Client: The target is a nonstructural protein from unclassified Microviridae, or possibly one domain of it: MKLRLYAVLDKAVQAFNPPLCFRSEGEALRSFAAAVSDDRSMIGKYKTDYAFCFLGFYDDNTGQVESLPAVVSAEASTVLAQLNGYDSPDPFPGG

The starting minibinder is: DERRRRRLRRQLEFLLWMRRYFQEDLAEAEAAGDRDEDEIAHYRESIAAIQAWIRSVRRQLAQ

Modelled complex:
């Protein structure tokens, strides 16, 4: 199966954390949003320091890595607004 | 040197949090009435990989 590779960029130290594999973009973003929502995490405490980057694919059948230029999938400061699009409350309800 | 240790400590905090996150997802997946065994295997592999990274970061901090 082709897994998606993501890494959290730590801007305070200009370095990526070790990469993680996810089965989907949704799974990846949900994990990052959970970290952002937890004020006990470094990401939740220092949101302006962190971005979540898509790096490519890892095929767990062949061991092949398909590396792509890192692309920011979400900033910690805005990811909750991004995901709330599924349940997006209307700030101007009808009326 | 101090910058390197700061980076490693921040990485360790991230990895510890992420391990707990996957452990909680694993427990939920194992308790589900309709278990997805591929999902469970993925979470177990993710936890194992994170544990290996934690050992590596701790080793580097001890240097």
């Amino acid at each position: 199966m082709k897994l998606r590779l993501y890494a959290v960029l730590d801007k305070a130290v200009q370095a990526f954390n070790p990469p993680l594999c996810f089965r989907s973009e949704g799974e990846a973003l949900r994990s990052f949003a959970a970290a952002v929502s937890d004020d006990r995490s470094m990401i939740g405490k220092y949101k302006t320091d962190y971005a979540f980057c898509f790096l490519g694919f890892y095929d767990d059948n062949t061991g092949q890595v398909e590396s792509l230029p890192a692309v920011v999938s979400a900033e910690a400061s805005t990811v909750l607004a991004q995901l709330n699009g599924y349940d997006s409350p209307d700030p101007f309800p009808g009326g | 040197d101090e910058r390197r240790r700061r980076r490693l400590r921040r990485q360790l905090e991230f990895l510890l949090w992420m391990r707990r996150y996957f452990q909680e997802d694993l427990a939920e997946a194992e308790a589900a009435g309709d278990r997805d065994e591929d999902e469970i295997a993925h979470y177990r592999e993710s936890i194992a990989a994170i544990q290996a990274w934690i050992r590596s970061v701790r080793r580097q901090l001890a240097q």

Consultant: All structures and binding effects discussed here are inferred by computation rather than observed.

Client: The first candidate is F22Y, in the binder's first helix. The old ring packs against the target's own Phe22. What happens?

Consultant: It is predicted to bind worse, so the starting design stays. The tyrosine only grazes target Cys21 and Phe22. Its hydroxyl may be awkward to accommodate in this nonpolar contact.

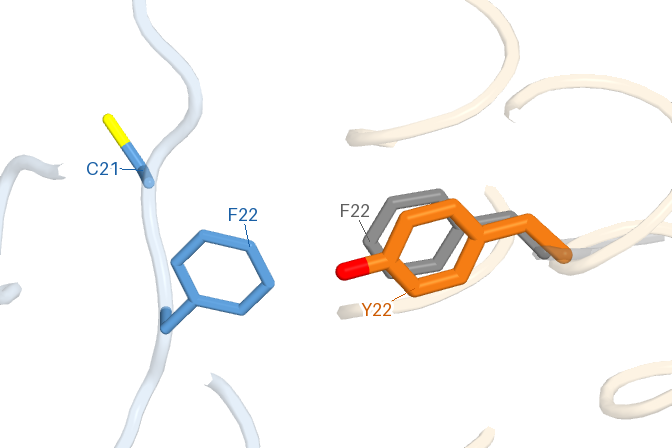
F22Y beside target Cys21 and Phe22, with the old side chain gray, the new one orange and target residues blue. Dashes in these pictures mark polar contacts in a single prediction; only those that persist from model to model count as bonds in the text.

Client: What about F14L? Phe14, also in the first helix, rests against target Val8, Asn17 and Ile43.

Consultant: That ranks far lower and is dropped. Leucine touches the same residues, and binder Gln11 gains contact with target Asn17, so the contacts don't explain the loss.

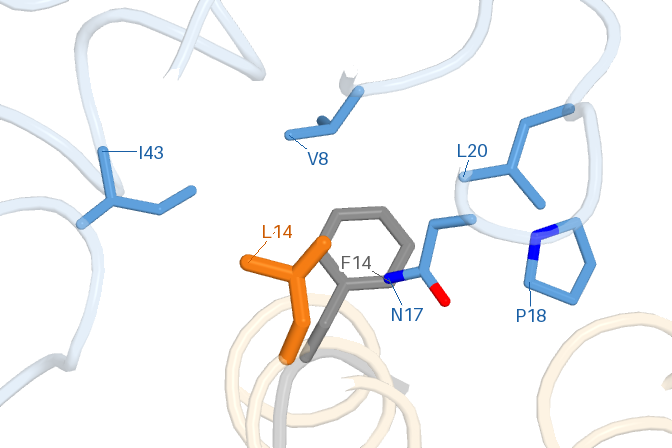
F14L with target Val8, Asn17 and Ile43.

Client: Next door, binder Leu15 lies against target Pro18. How does L15I fare?

Consultant: It underperforms badly in silico, and Leu15 stays. No reliable bound arrangement emerges. Isoleucine branches closer to the backbone than leucine, which might disturb the helix or its fit.

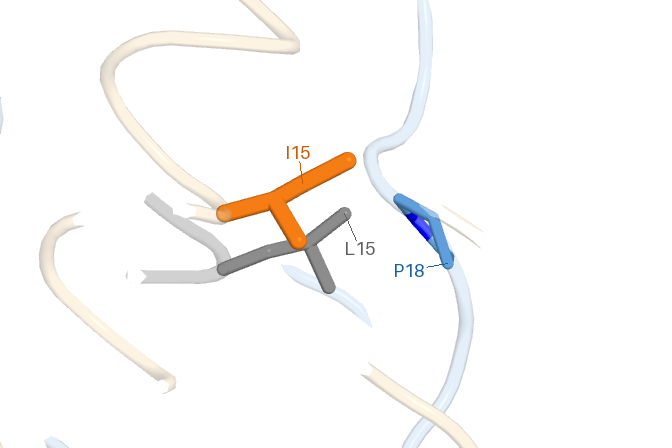
L15I with target Pro18.

Client: In the second helix, His42 touches target Phe22 and Arg23 and hydrogen-bonds to Glu27. What does H42W do?

Consultant: It is predicted to impair binding severely, so histidine remains. The binder's placement is too uncertain to read contacts from. Tryptophan's double ring may simply be too bulky here.

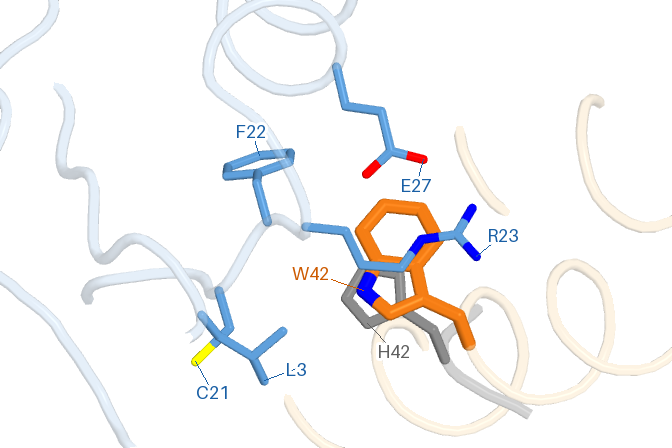
H42W with target Phe22, Arg23 and Glu27.

Client: And S46T, a turn further along? The serine just brushes target Cys21.

Consultant: This candidate ranks higher and becomes the best design so far. Threonine also only skims Cys21, so the contacts offer no clear reason. Its extra methyl group might improve local packing.

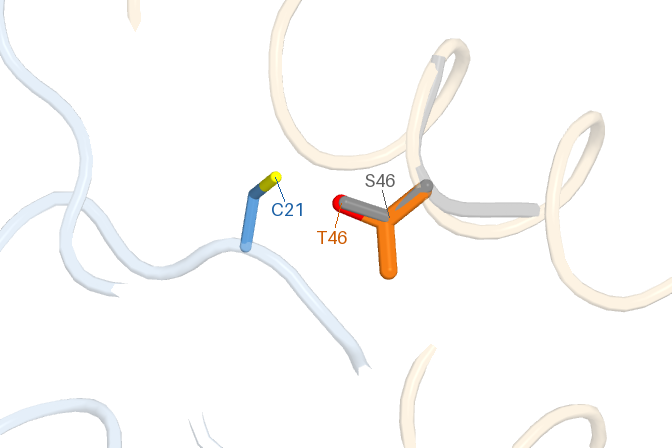
S46T with target Cys21.

Client: With Thr46 in place, what about F14V, replacing the ring that meets target Val8, Asn17 and Ile43?

Consultant: It is predicted to bind worse, and Phe14 stays. Valine keeps those neighbors and adds target Tyr50, while binder Gln11 again reaches Asn17. As with leucine, a smaller aliphatic side chain seems a poor substitute despite similar contacts.

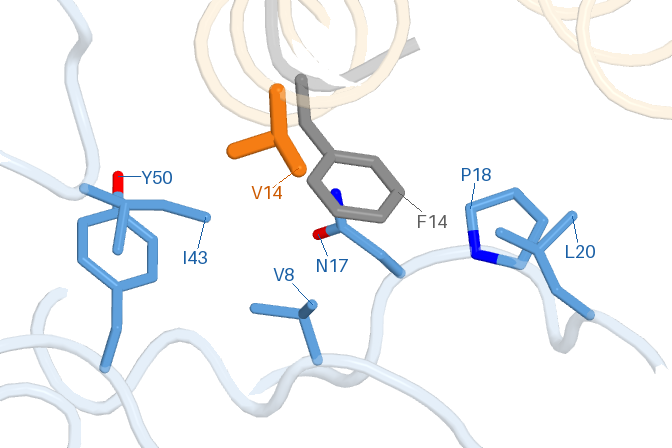
F14V with target Val8, Asn17, Ile43 and Tyr50.

Client: Met18, in the first helix, leans on target Leu20. How does M18F compare?

Consultant: It outperforms the best design so far in silico and is carried forward. The ring keeps Leu20 and also reaches target Ser31 and Ala35, probably filling this largely nonpolar space better than flexible methionine. Binder Phe14 gains target Pro18, and binder His42 trades target Phe22 for Cys21.

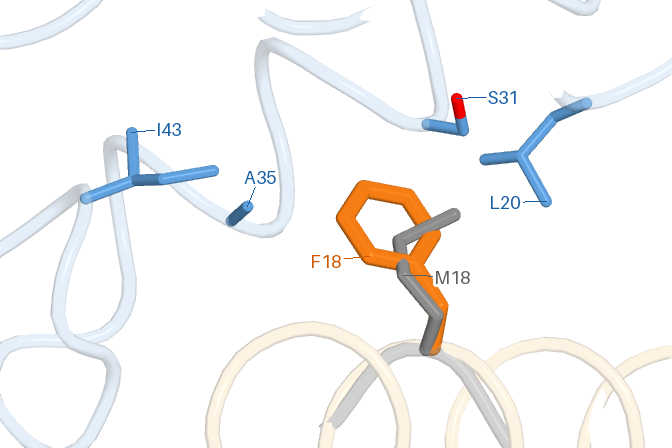
M18F with target Leu20, Ser31 and Ala35.

Client: The next candidate pairs F14N with D25Y, both in the first helix. At this point Phe14 touches target Val8, Asn17 and Pro18, while Asp25 has no lasting target contact.

Consultant: The pair is predicted to improve binding, and both changes are kept. Asn14 hydrogen-bonds to target Asn17 and touches Ile43. Tyr25 hydrogen-bonds to the backbone of target Asp90 and lies against Pro93. Binder Phe18 gains target Val8 and Ile43 but loses Ala35, and Gln11 gains target Asn17. Meanwhile, binder Glu39 loses a salt bridge to target Arg23, and His42 a hydrogen bond to target Cys21's backbone.

Phe18 may be covering the space Phe14 vacates while Tyr25 grips the target's tail, but neither change can be credited alone.

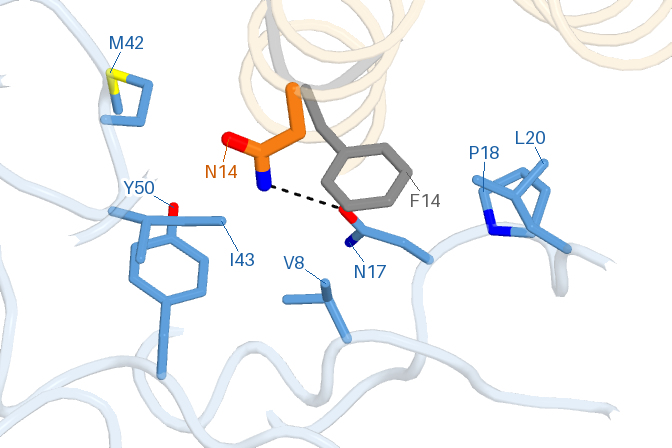
F14N with target Val8, Asn17, Pro18 and Ile43.

Client: What about W53Y in the second helix? Trp53 covers target Pro18 and Pro19 and hydrogen-bonds to Pro19's backbone.

Consultant: It ranks about the same, so Trp53 stays. Tyrosine preserves those interactions and adds target Leu20. Either aromatic side chain seems able to lie over the prolines and donate the hydrogen bond.

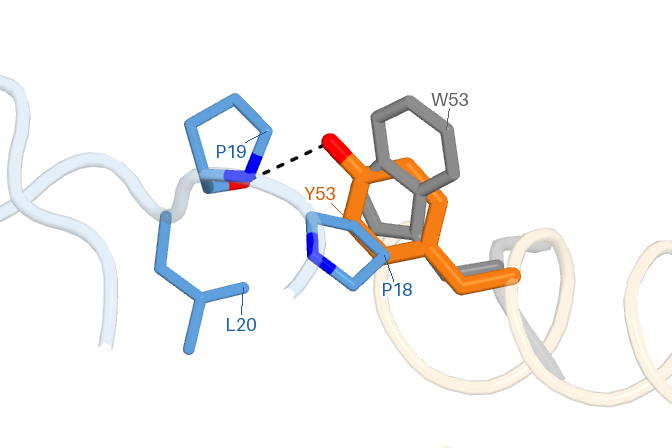
W53Y with target Pro18, Pro19 and Leu20.

Client: Binder Phe18 now contacts target Val8, Ser31 and Ile43. What comes of F18Y?

Consultant: Predicted binding is essentially unchanged, and Phe18 remains. Tyrosine touches target Leu20 and Ser31 and hydrogen-bonds to the latter, but gives up Val8 and Ile43. Binder Trp53 also loses its hydrogen bond to target Pro19. The gains and losses may cancel.

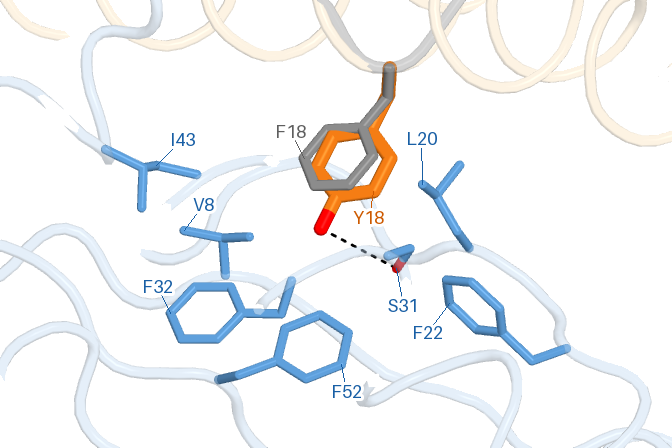
F18Y with target Val8, Leu20, Ser31 and Ile43.

Client: How about Y43L? That second-helix tyrosine only grazes target Glu27.

Consultant: It performs similarly in silico and isn't adopted. Leucine has no consistent target contact, while binder His42 regains its hydrogen bond to target Cys21's backbone and loses packing against Glu27. Position 43 appears peripheral.

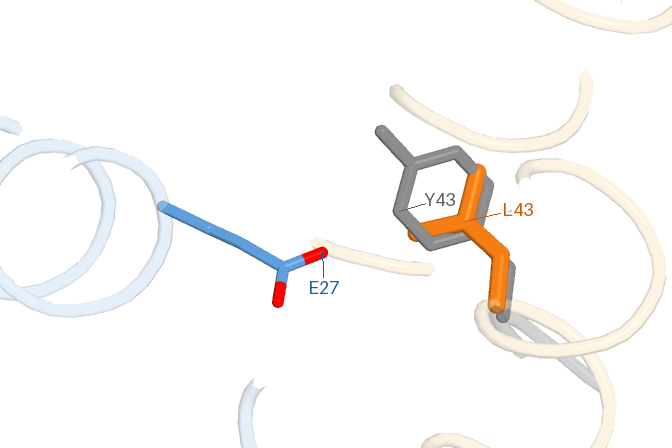
Y43L with target Glu27.

Client: And D38T, in the same helix, where aspartate makes faint contact with target Arg23?

Consultant: The ranking hardly moves, so Asp38 stays. Threonine doesn't engage the target steadily, suggesting that the negative charge contributes little here.

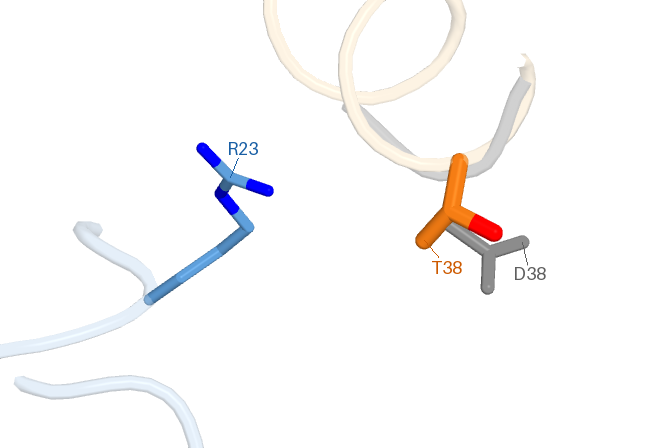
D38T with target Arg23.

Client: In the first helix, Glu28 rests on target Pro93. What does reversing its charge with E28K do?

Consultant: It is predicted to bind about as well, and isn't kept. Lysine finds no steady partner, so that proline contact seems dispensable.

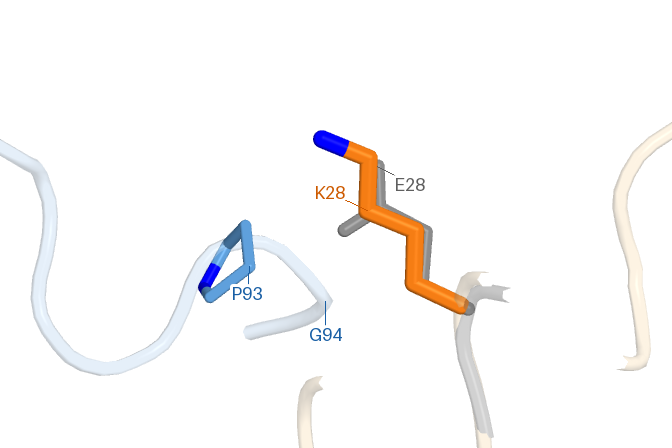
E28K with target Pro93 and Gly94.

Client: A turn earlier, binder Glu24 touches target Phe92. How does E24W do?

Consultant: It ranks level with the best design so far, which stands. Tryptophan meets target Pro93 instead, and binder His42 loses packing against target Glu27. The larger side chain apparently just exchanges one contact for another.

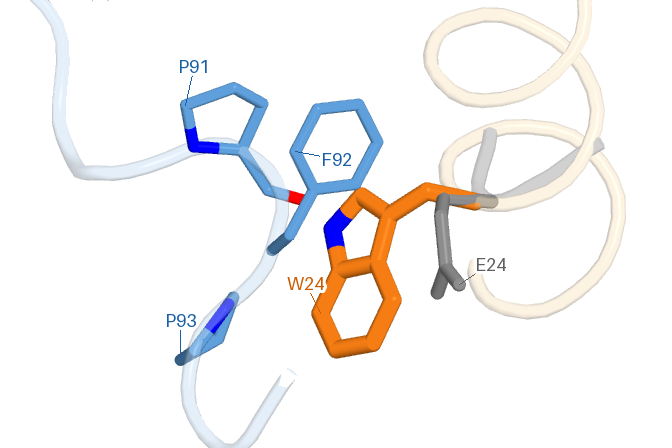
E24W with target Phe92 and Pro93.

Client: What about E28F, replacing the binder glutamate that lies against target Pro93?

Consultant: No real difference is predicted, so Glu28 remains. Phenylalanine also rests on Pro93. Rings often pair well with proline, but this spot may be too exposed for that to matter.

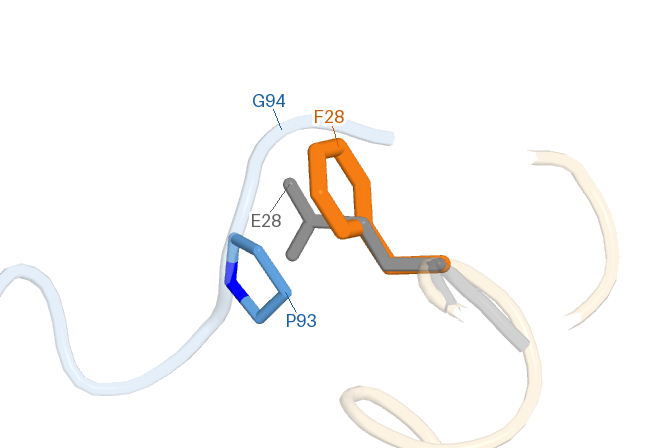
E28F with target Pro93 and Gly94.

Client: And E24Y, where the binder's glutamate meets target Phe92?

Consultant: That is a draw in silico, and Glu24 stays. Tyrosine touches both Phe92 and Pro93. The target's proline- and glycine-rich tail may be too mobile for extra packing from this position to count.

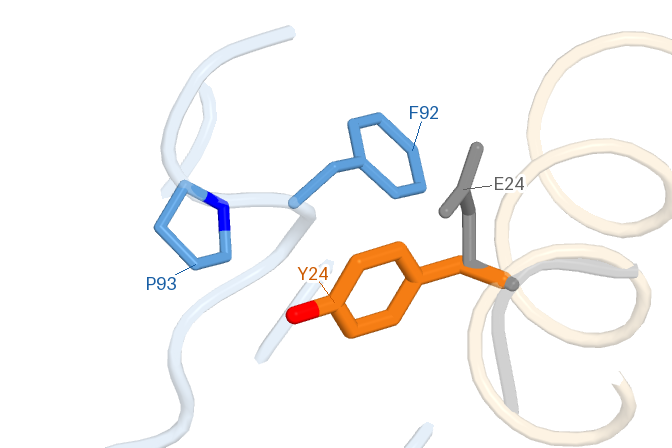
E24Y with target Phe92 and Pro93.

Client: Glu39, in the second helix, now only skims target Arg23. What happens with E39D?

Consultant: It ranks about equally and isn't carried forward. The shorter aspartate forms a salt bridge with Arg23, but surface charge pairs often gain little over contact with water, which may apply here.

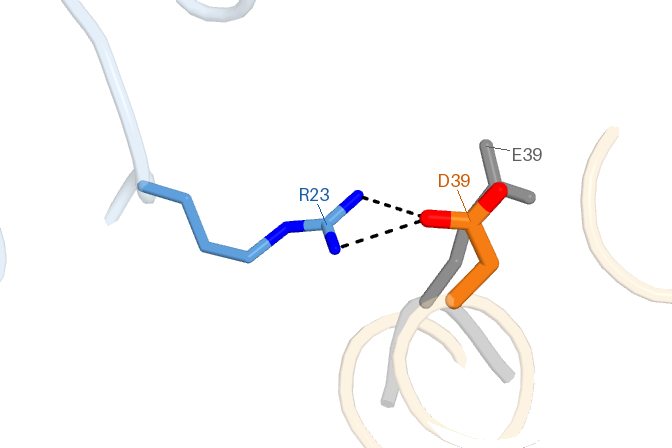
E39D with target Arg23.

Client: What about H42F? Binder His42 sits against target Phe22, Arg23 and Glu27, with a hydrogen bond to Glu27.

Consultant: Binding is predicted to stay much the same, so His42 remains. Phenylalanine lacks the hydrogen bond but keeps those neighbors and adds target Cys21, while binder Glu39 regains its salt bridge to Arg23. Given the tryptophan result, ring size may matter more than the hydrogen bond.

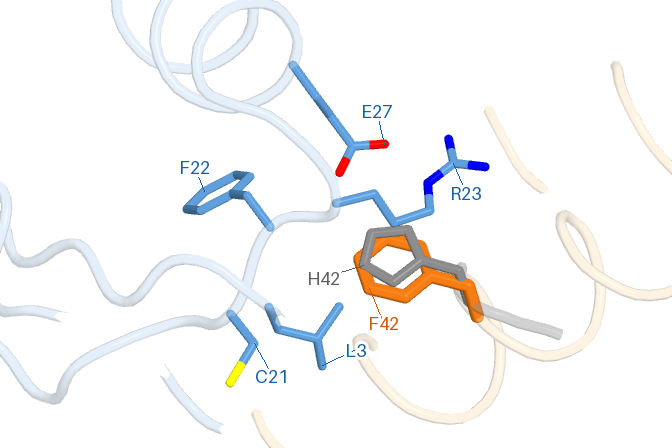
H42F with target Cys21, Phe22, Arg23 and Glu27.

Client: Which design comes out best overall?

Consultant: The one carrying S46T, M18F, F14N and D25Y. It is predicted to bind far better than the starting design, with a confidently modelled interface: DERRRRRLRRQLENLLWFRRYFQEYLAEAEAAGDRDEDEIAHYRETIAAIQAWIRSVRRQLAQ

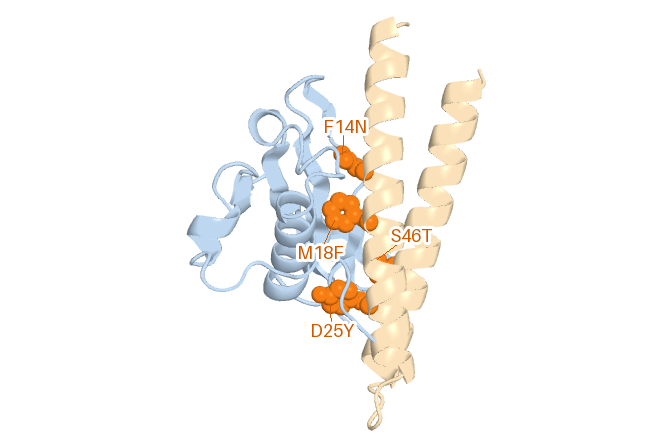
The final complex, with the target pale blue, the binder pale orange and side chains that differ from the start as orange spheres.

Client: What does this target want from a binder?

Consultant: The predictions favor a first helix that combines aromatic packing with polar anchors. Binder Arg10 forms salt bridges with target Asp10 and Asp49, Gln11 hydrogen-bonds to target Phe16's backbone, and Trp17 and Tyr21 lie against the target helix around Ala34, though none of these was varied. Position 18 favors phenylalanine or tyrosine near target Ser31. Asn14 and Tyr25 are favored as a pair, reaching target Asn17 and the tail.

In the second helix, the predictions favor a single ring at 42, threonine over serine at 46, and a hydrogen-bonding aromatic at 53 over target Pro18 and Pro19. Binder positions 24, 28, 38, 39 and 43 tolerate the changes tried, with no predicted gain. The choices to avoid in the binder are leucine or valine at 14, isoleucine at 15, tyrosine at 22 and tryptophan at 42.